# Fitting a minibinder to a helical surface of a CBS domain protein

This site on a CBS domain protein from Hyphomicrobiales mixes methionines, isoleucines and valines with arginines and acidic residues, mostly along helices. A binder has to cover the nonpolar side chains without stranding their charged neighbours away from water or a partner. All structures and binding outcomes here are computed predictions, not measurements.

Target sequence: MTTVQTILNLKGGDVATGDPSLTVGQICARLAEQRIGAIVMTDEQRHVIGIISERDVVRVIAQHGAEVMAEPAGRFMTRTVVTCTRRDTIDELMDMMTRGRFRHVPVVDGGRLVGIVSIGDVVKHRMADIEREAEEIRNYIATA

Starting minibinder, 64 residues: SAKEKARKTAKRLSAPMEANYNRYMIGMWKKLEKFYLGFELYDNAALARIHVETFEKKLKEVLQ

Folding the sequences together gives this model.
Amino acid sequence: MTTVQTILNLKGGDVATGDPSLTVGQICARLAEQRIGAIVMTDEQRHVIGIISERDVVRVIAQHGAEVMAEPAGRFMTRTVVTCTRRDTIDELMDMMTRGRFRHVPVVDGGRLVGIVSIGDVVKHRMADIEREAEEIRNYIATA
Amino acid sequence: SAKEKARKTAKRLSAPMEANYNRYMIGMWKKLEKFYLGFELYDNAALARIHVETFEKKLKEVLQ
Repeated sequence: MTTVQTILNLKGGDVATGDPSLTVGQICARLAEQRIGAIVMTDEQRHVIGIISERDVVRVIAQHGAEVMAEPAGRFMTRTVVTCTRRDTIDELMDMMTRGRFRHVPVVDGGRLVGIVSIGDVVKHRMADIEREAEEIRNYIATA
Repeated sequence: SAKEKARKTAKRLSAPMEANYNRYMIGMWKKLEKFYLGFELYDNAALARIHVETFEKKLKEVLQ
């Protein structure tokens, strides 16, 4: 089963971070410019203190109007962030995503942010795992 | 013929493993379909459904 470590090795450990004092407008600009789905809010020690996604930004603007663009993102970010470790499997991430209804999971090591896994990453790698497992089973049957 | 008899025997001996393989694949694709639907990933869910139906058909053929 593919692990978080494997995903990070393939996509890289780079993760967009920000300070909660960034405005909603600044968050929008970063999401669009970097073509990413979420920004992880960290403290100076790279502890995860929040996350804000494209979906969150759309919801916030829809609810509060365009004036909200000047407000700090920290007012609207998700503060109870579910995180994972390098040892977690794709199936464990799928369970986390399903239970919490979120599409991004920050990866921590020793309490510090080291990466992020998206639902797109999970989808891609789970399908590859199934194809690999199916081939292994078929080969075992053919040689038995 | 001896060839035909050997082929029928091989099919009979392999059927339980093939049935279990098809059941495994059905279960995996159903789990994925449910996950995709829960996140409104409808294209992925449709593909998973096709896989489910393919393996259900193969399982039915093996069990006949």

The starting design binds mainly through its second helix, with Y21 near target I141 at one end and F39 near target M97 at the other. Residues numbered above 90 belong to the target, and the others named here to the binder. Each candidate is compared with the parent sequence, the best design up to that point.

## F39Q

With F39Q, predicted binding comes out far weaker than for the parent sequence. F39 sits among target M97, T98, R101, R103 and I119, and its backbone hydrogen-bonds to R103. Glutamine could offer the same backbone bond, yet the candidate has no reliable bound position, which suggests that the ring's packing is what matters.

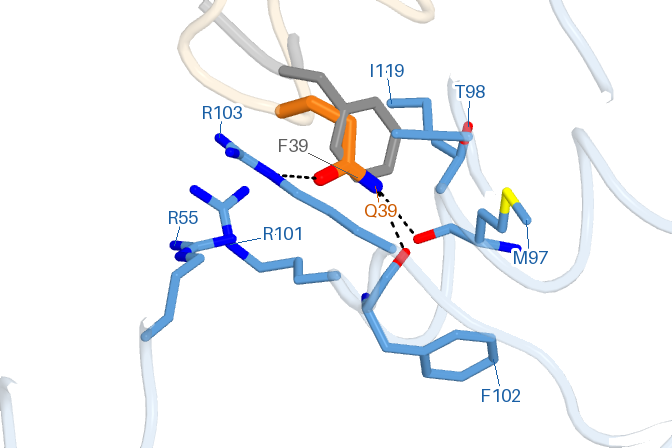
F39Q, with the old side chain gray, the new one orange, and target residues including M97, R103 and I119 blue. These views use one predicted model apiece and draw its polar contacts as dashes; the text counts only contacts that most of the models share.

## M25T, M28E and F35N

The M25T, M28E, F35N variant should bind far less tightly than the parent sequence. On helix 2, M25 rests on target A134, M28 on I130, and F35 on M94, M97 and I119. Making all three polar probably strips away too much nonpolar surface, but no convincing complex forms and their effects cannot be separated.

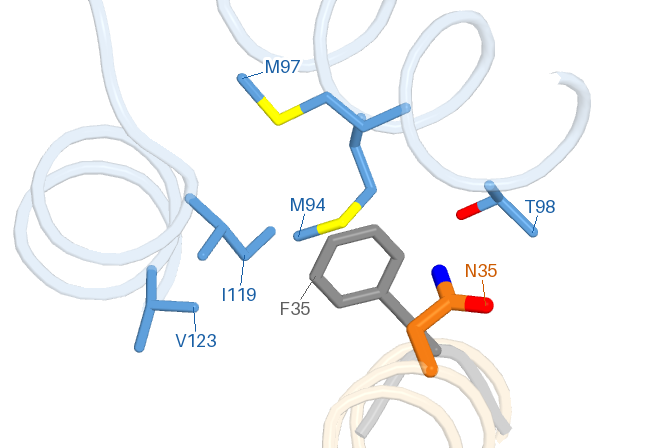
F35N beside target M94, M97 and I119.

## M17I and Y36H

Modeling suggests that, with M17I and Y36H, the binder loses affinity. Loop residue M17 lies against target Y140 and I141, while Y36 on helix 2 covers V123. Either the branched isoleucine or the smaller, more polar histidine could fit less well; the candidate's placement is too uncertain to tell.

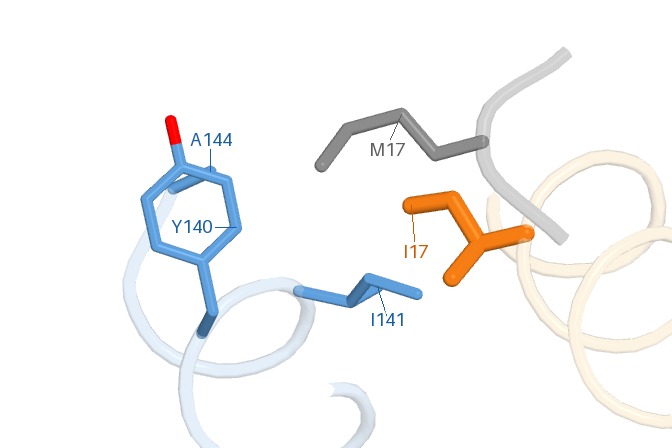
M17I beside target Y140, I141 and A144.

## W29F

With W29F, computed binding is stronger than for the parent sequence, and the replacement is carried forward. Both rings reach from the middle of helix 2 to target M127 and I130, so the contacts alone do not explain the gain. The smaller, wholly nonpolar ring may settle more easily against them.

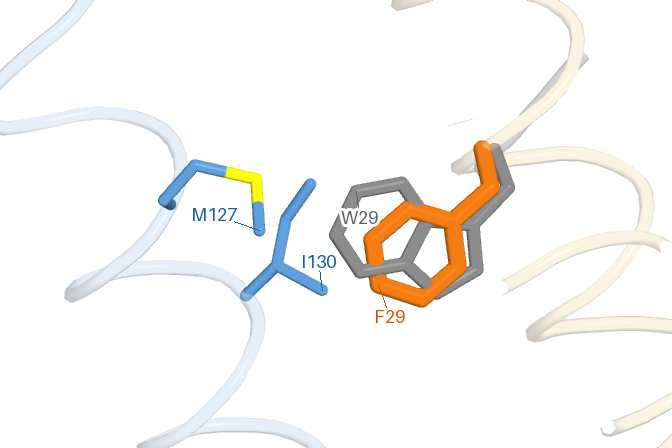
W29F beside target M127 and I130.

## Y21N and I50S

The Y21N, I50S variant is expected to bind less tightly than the parent sequence. Y21 spans target A134, I137 and I141 and hydrogen-bonds to R138, whereas asparagine keeps only I137. Binder Y24 also loses its hold on I137. This shrunken patch is a plausible cause, though I50S, which makes no lasting target contact, could unsettle helix 3.

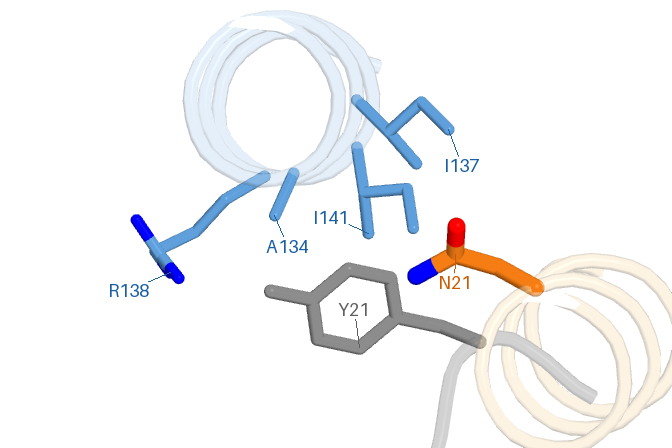
Y21N beside target A134, I137, R138 and I141.

## M25D, F39L and N44Y

Modeling suggests a large loss of affinity with M25D, F39L and N44Y. Aspartate puts a charge where methionine meets target A134, leucine removes the ring from the M97 and I119 patch, and tyrosine adds bulk where helix 3 only grazes V123. Any of these could hurt, and there is no dependable complex to distinguish them.

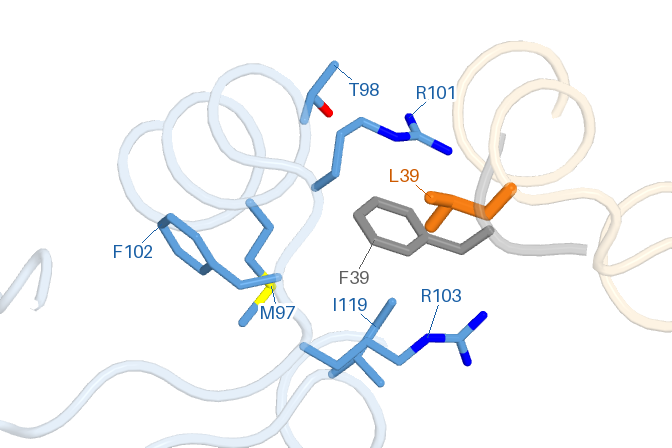
F39L, laid onto the earlier design's pose, beside target M97, R103 and I119.

## L32V and L41K

With L32V and L41K, predicted binding is far weaker than for the parent sequence. L32 on helix 2 contacts target R126 and I130, and L41 in the following loop covers I119. Valine is shorter and less comfortable in a helix, while lysine brings charge to a nonpolar contact. Either may explain why the candidate finds no clear binding position.

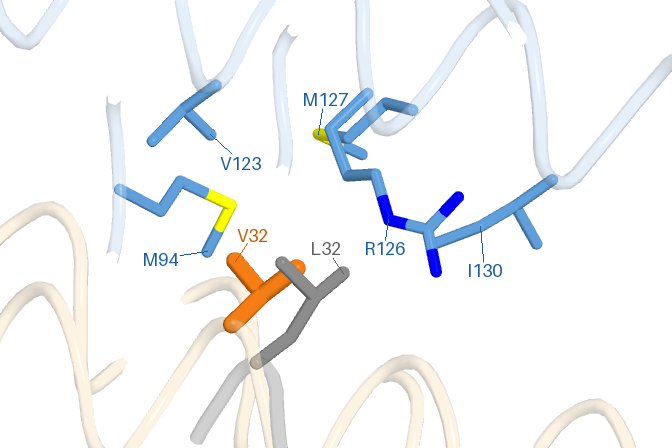
L32V beside target M94, R126 and I130.

## E18D and F39G

The E18D, F39G variant should bind far less tightly than the parent sequence. Loop residue E18 only brushes target I141, whereas glycine at 39 removes a well-surrounded side chain and may loosen the helix. No trustworthy complex emerges. Given the F39Q result, the missing ring is the likelier cause.

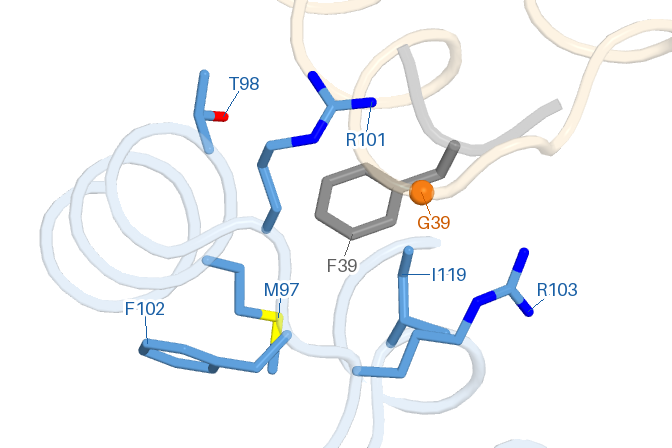
F39G beside target M97, T98, R103 and I119.

## Y36F and H51V

Modeling suggests that the binder loses affinity with Y36F and H51V. Phenylalanine keeps the contact with target V123, while valine on helix 3 gives up a marginal one with M127. Elsewhere, binder Y21 loses I141 and L32 loses R126, hinting at a shift in seating that cannot be assigned to either replacement.

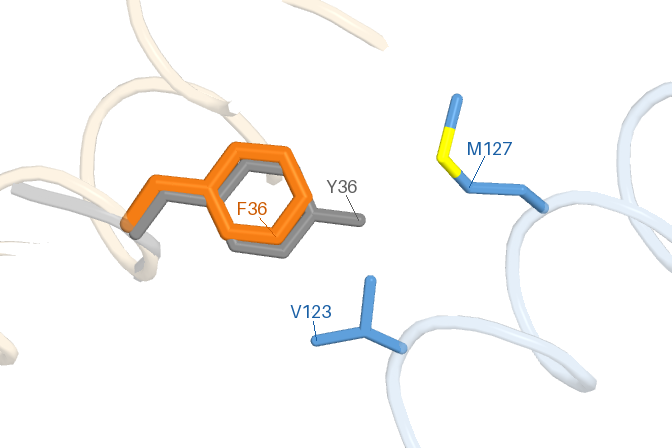
Y36F beside target V123 and M127.

## M25F

With M25F, predicted binding comes out far stronger than for the parent sequence, and F25 is kept. Methionine reaches only target A134, but the ring spreads over I130, E133, A134 and I137, probably filling the space that the small alanine leaves on the target helix. Binder Y24 gives up its packing against E133 and I137. In return, Y21 gains a hydrogen bond to the A134 backbone, and K31 gains salt bridges to D91 and D95.

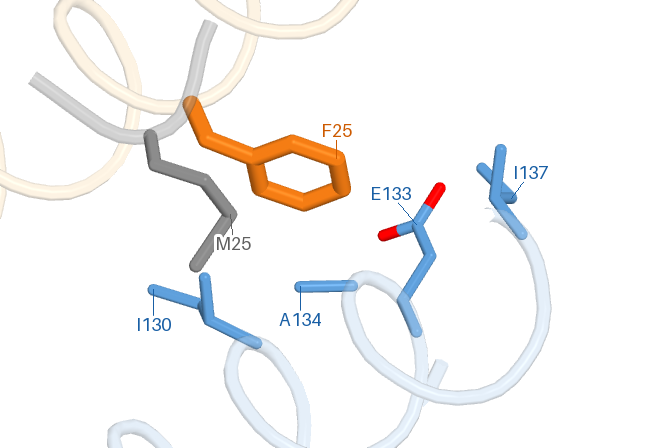
M25F beside target I130, E133, A134 and I137.

## Y21H

The Y21H variant is expected to bind far less tightly than the parent sequence. Tyrosine now lies across target A134, I137, R138 and I141 and bonds to the A134 backbone; histidine retains only I137. Binder Y24 regains packing on E133, but K31 loses D91. Like asparagine, histidine seems too short and polar to cover this stretch.

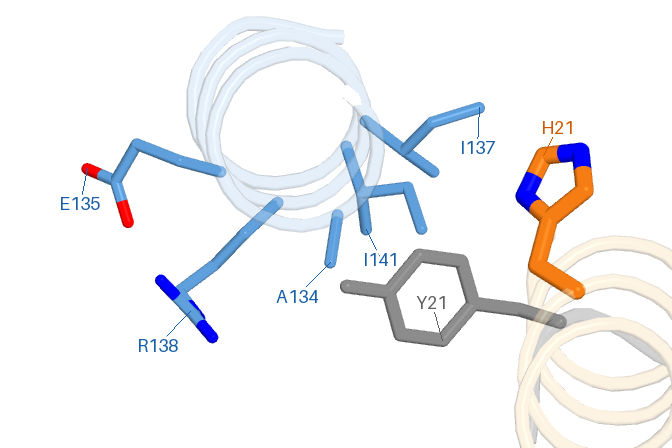
Y21H beside target A134, I137, R138 and I141.

## Y21F

Modeling suggests that Y21F costs the binder affinity. Phenylalanine still covers target A134, I137 and R138, but the backbone hydrogen bond and the I141 contact disappear, as does binder K31's bridge to D91. The loss is milder than with histidine, suggesting that the six-membered ring does much of the work and the hydroxyl adds bonding or reach.

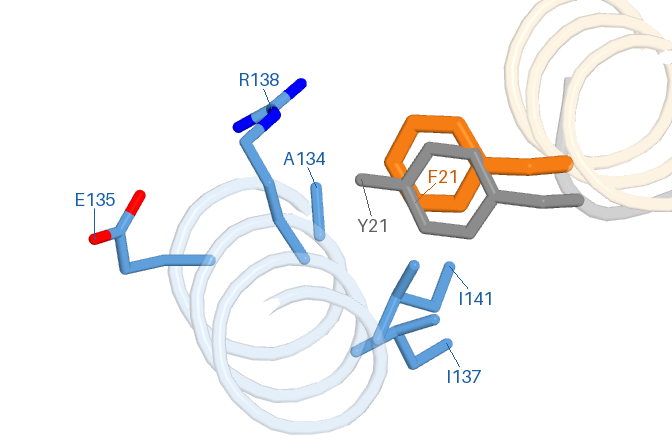
Y21F beside target A134, I137, R138 and I141.

## M28R

With M28R, computed binding is about equal to that of the parent sequence, which stays unchanged. Arginine keeps the contact with target I130 and adds a salt bridge to E133, but approaches the positive R126. Binder Y24 loses its bond to E133, K31 its bridge to D91, and L32 its contact with M94. The gains and losses appear to cancel.

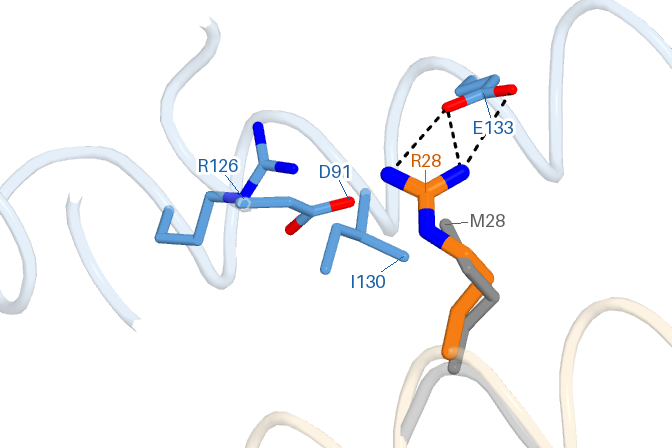
M28R beside target R126, I130 and E133.

## K58Q

The K58Q variant should bind about as well as the parent sequence, and is not kept. On helix 3, lysine has no persistent target contact and glutamine only skims R138. Binder L47 picks up M127 as F29 releases it, and Y24 loses its bond to E133, with no evident net effect.

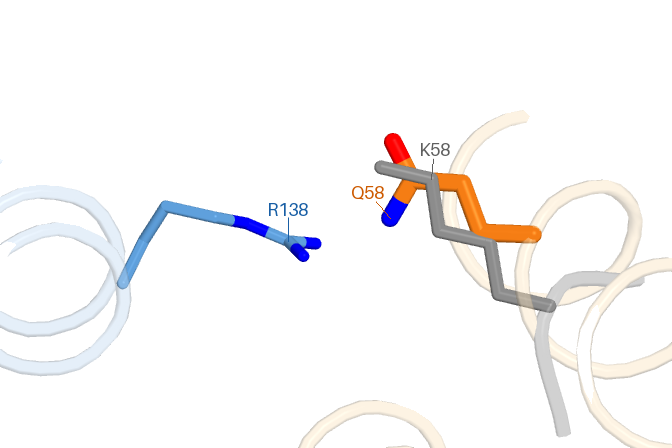
K58Q beside target R138.

## F29Q

Modeling suggests a large loss of affinity with F29Q. The ring covers target M127 and I130, whereas glutamine scarcely reaches I130. Binder Y21's bond to the A134 backbone and both K31 salt bridges also go. Since tryptophan and phenylalanine both cover this patch, a nonpolar ring here probably helps seat the whole helix.

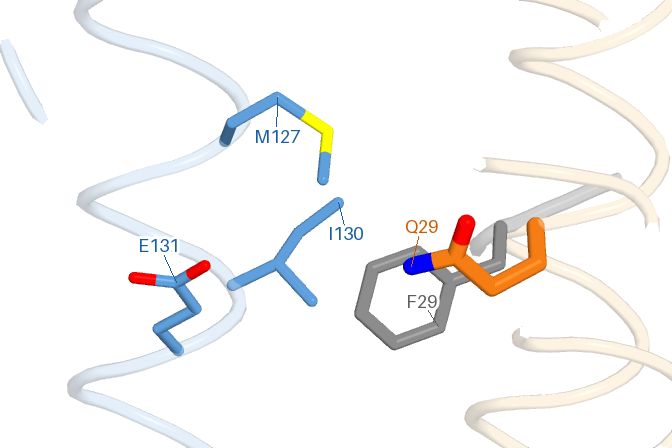
F29Q beside target M127, I130 and E131.

## K8A

With K8A, predicted binding is about the same as for the parent sequence, and K8 stays. Neither residue engages the target from this position on helix 1, which fits the indifference.

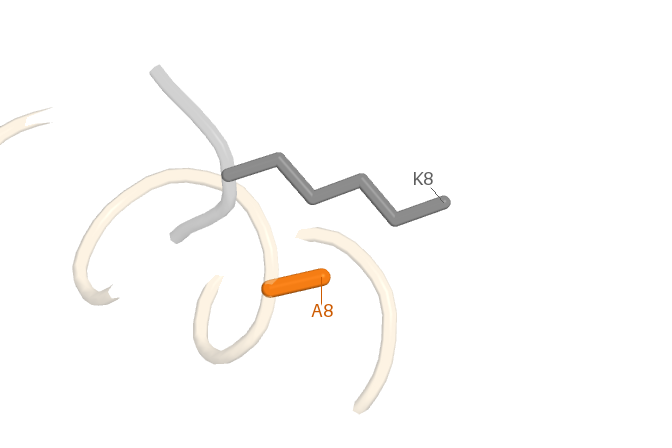
K8A, with no target residue close enough to be drawn.

## F55M

The F55M variant is expected to bind less tightly than the parent sequence. F55 on helix 3 makes only a glancing contact with target A134, and methionine has no steady one. That hardly explains the loss; the ring may instead support the binder's own fold.

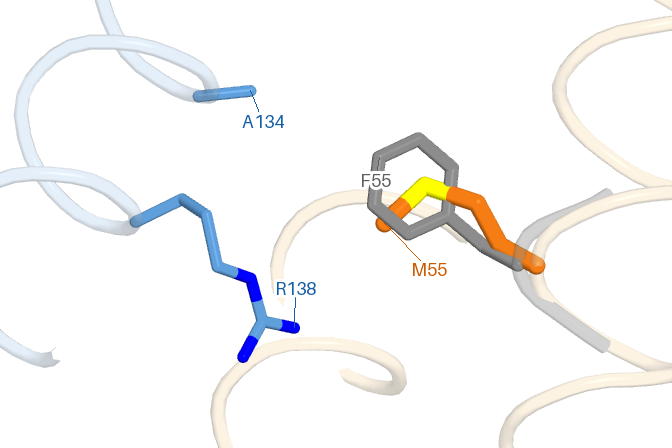
F55M beside target A134 and R138.

## P16L and M28K

Modeling suggests that the binder gains affinity with P16L and M28K, and both are carried forward. Lysine keeps methionine's contact with target I130, although its charge lies near R126. Loop position 16 has no stable target contact before or after. The contacts do not account for the gain, though replacing proline could let the loop relax.

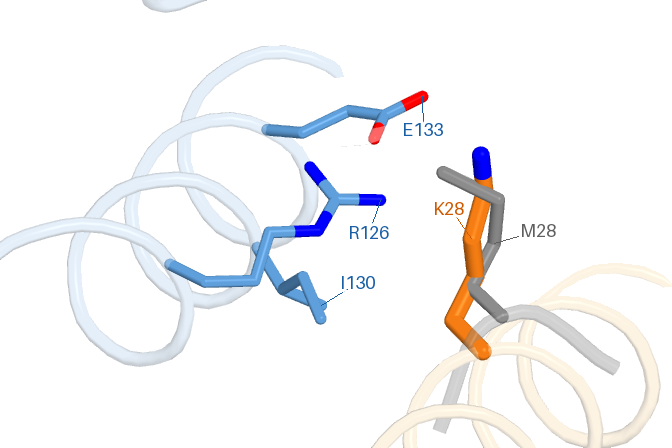
M28K beside target R126, I130 and E133.

## E18N, H51Y and T54V

With E18N, H51Y and T54V, predicted binding is stronger than for the parent sequence, and all three are kept. In this parent, E18 forms a salt bridge with target R138, which asparagine gives up. Y51 preserves histidine's packing on M127 and E131 and its hydrogen bond to E131, while position 54 on helix 3 stays out of steady contact.

Elsewhere, binder R12 gains a salt bridge to E135 and a backbone hydrogen bond to R138, despite the like charges of the two arginines. M17 loses I141, and Y21 loses both its packing and its hydrogen bond at A134. The engagement of helix 1 may outweigh these losses, but no single replacement can be credited.

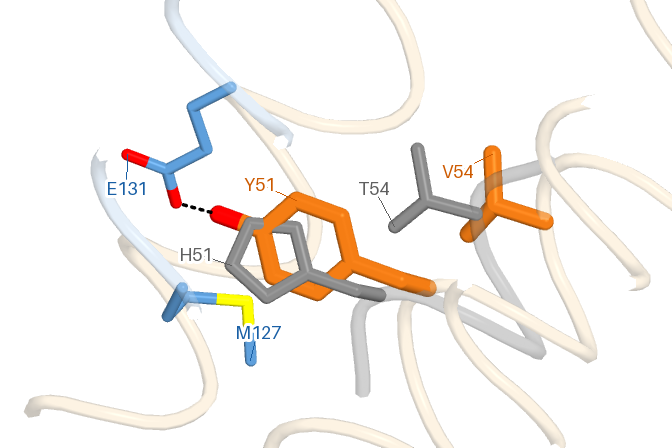
H51Y and T54V, with target M127 and E131.

## What this target wants from a binder

The best design combines P16L, E18N, M25F, M28K, W29F, H51Y and T54V. It is predicted to bind far better than the starting design, with a confidently modelled interface.

Its sequence: SAKEKARKTAKRLSALMNANYNRYFIGKFKKLEKFYLGFELYDNAALARIYVEVFEKKLKEVLQ

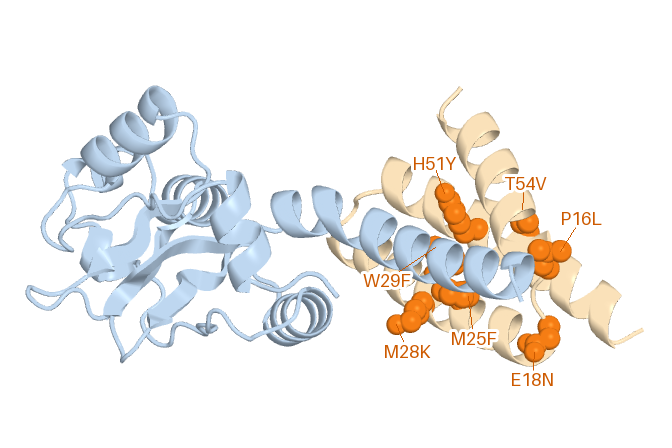
The final complex, with the target pale blue, the binder pale orange and side chains that differ from the start as orange spheres.

The predictions favor a row of aromatic side chains along binder helix 2: tyrosine at 21 against target I137 and I141, phenylalanine at 25 over A134, phenylalanine at 29 on M127 and I130, and phenylalanine at 39 among M97, R103 and I119. Single replacements support each of these. L32, F35, Y36 and L41 extend the nonpolar surface and look worth keeping, though they are tested only in combination.

Charge seems better accommodated beside this row. In the final model, binder K31 pairs with target D91 and D95, R12 with E135, and K28 with E133. Position 28 tolerates a long basic side chain that still covers I130, and the replacements tried at 8 and 58 make little difference.

The predictions disfavor smaller polar residues at 21, 29 and 39, removal of the Y21 hydroxyl, and methionine in place of F55, however little that ring touches the target.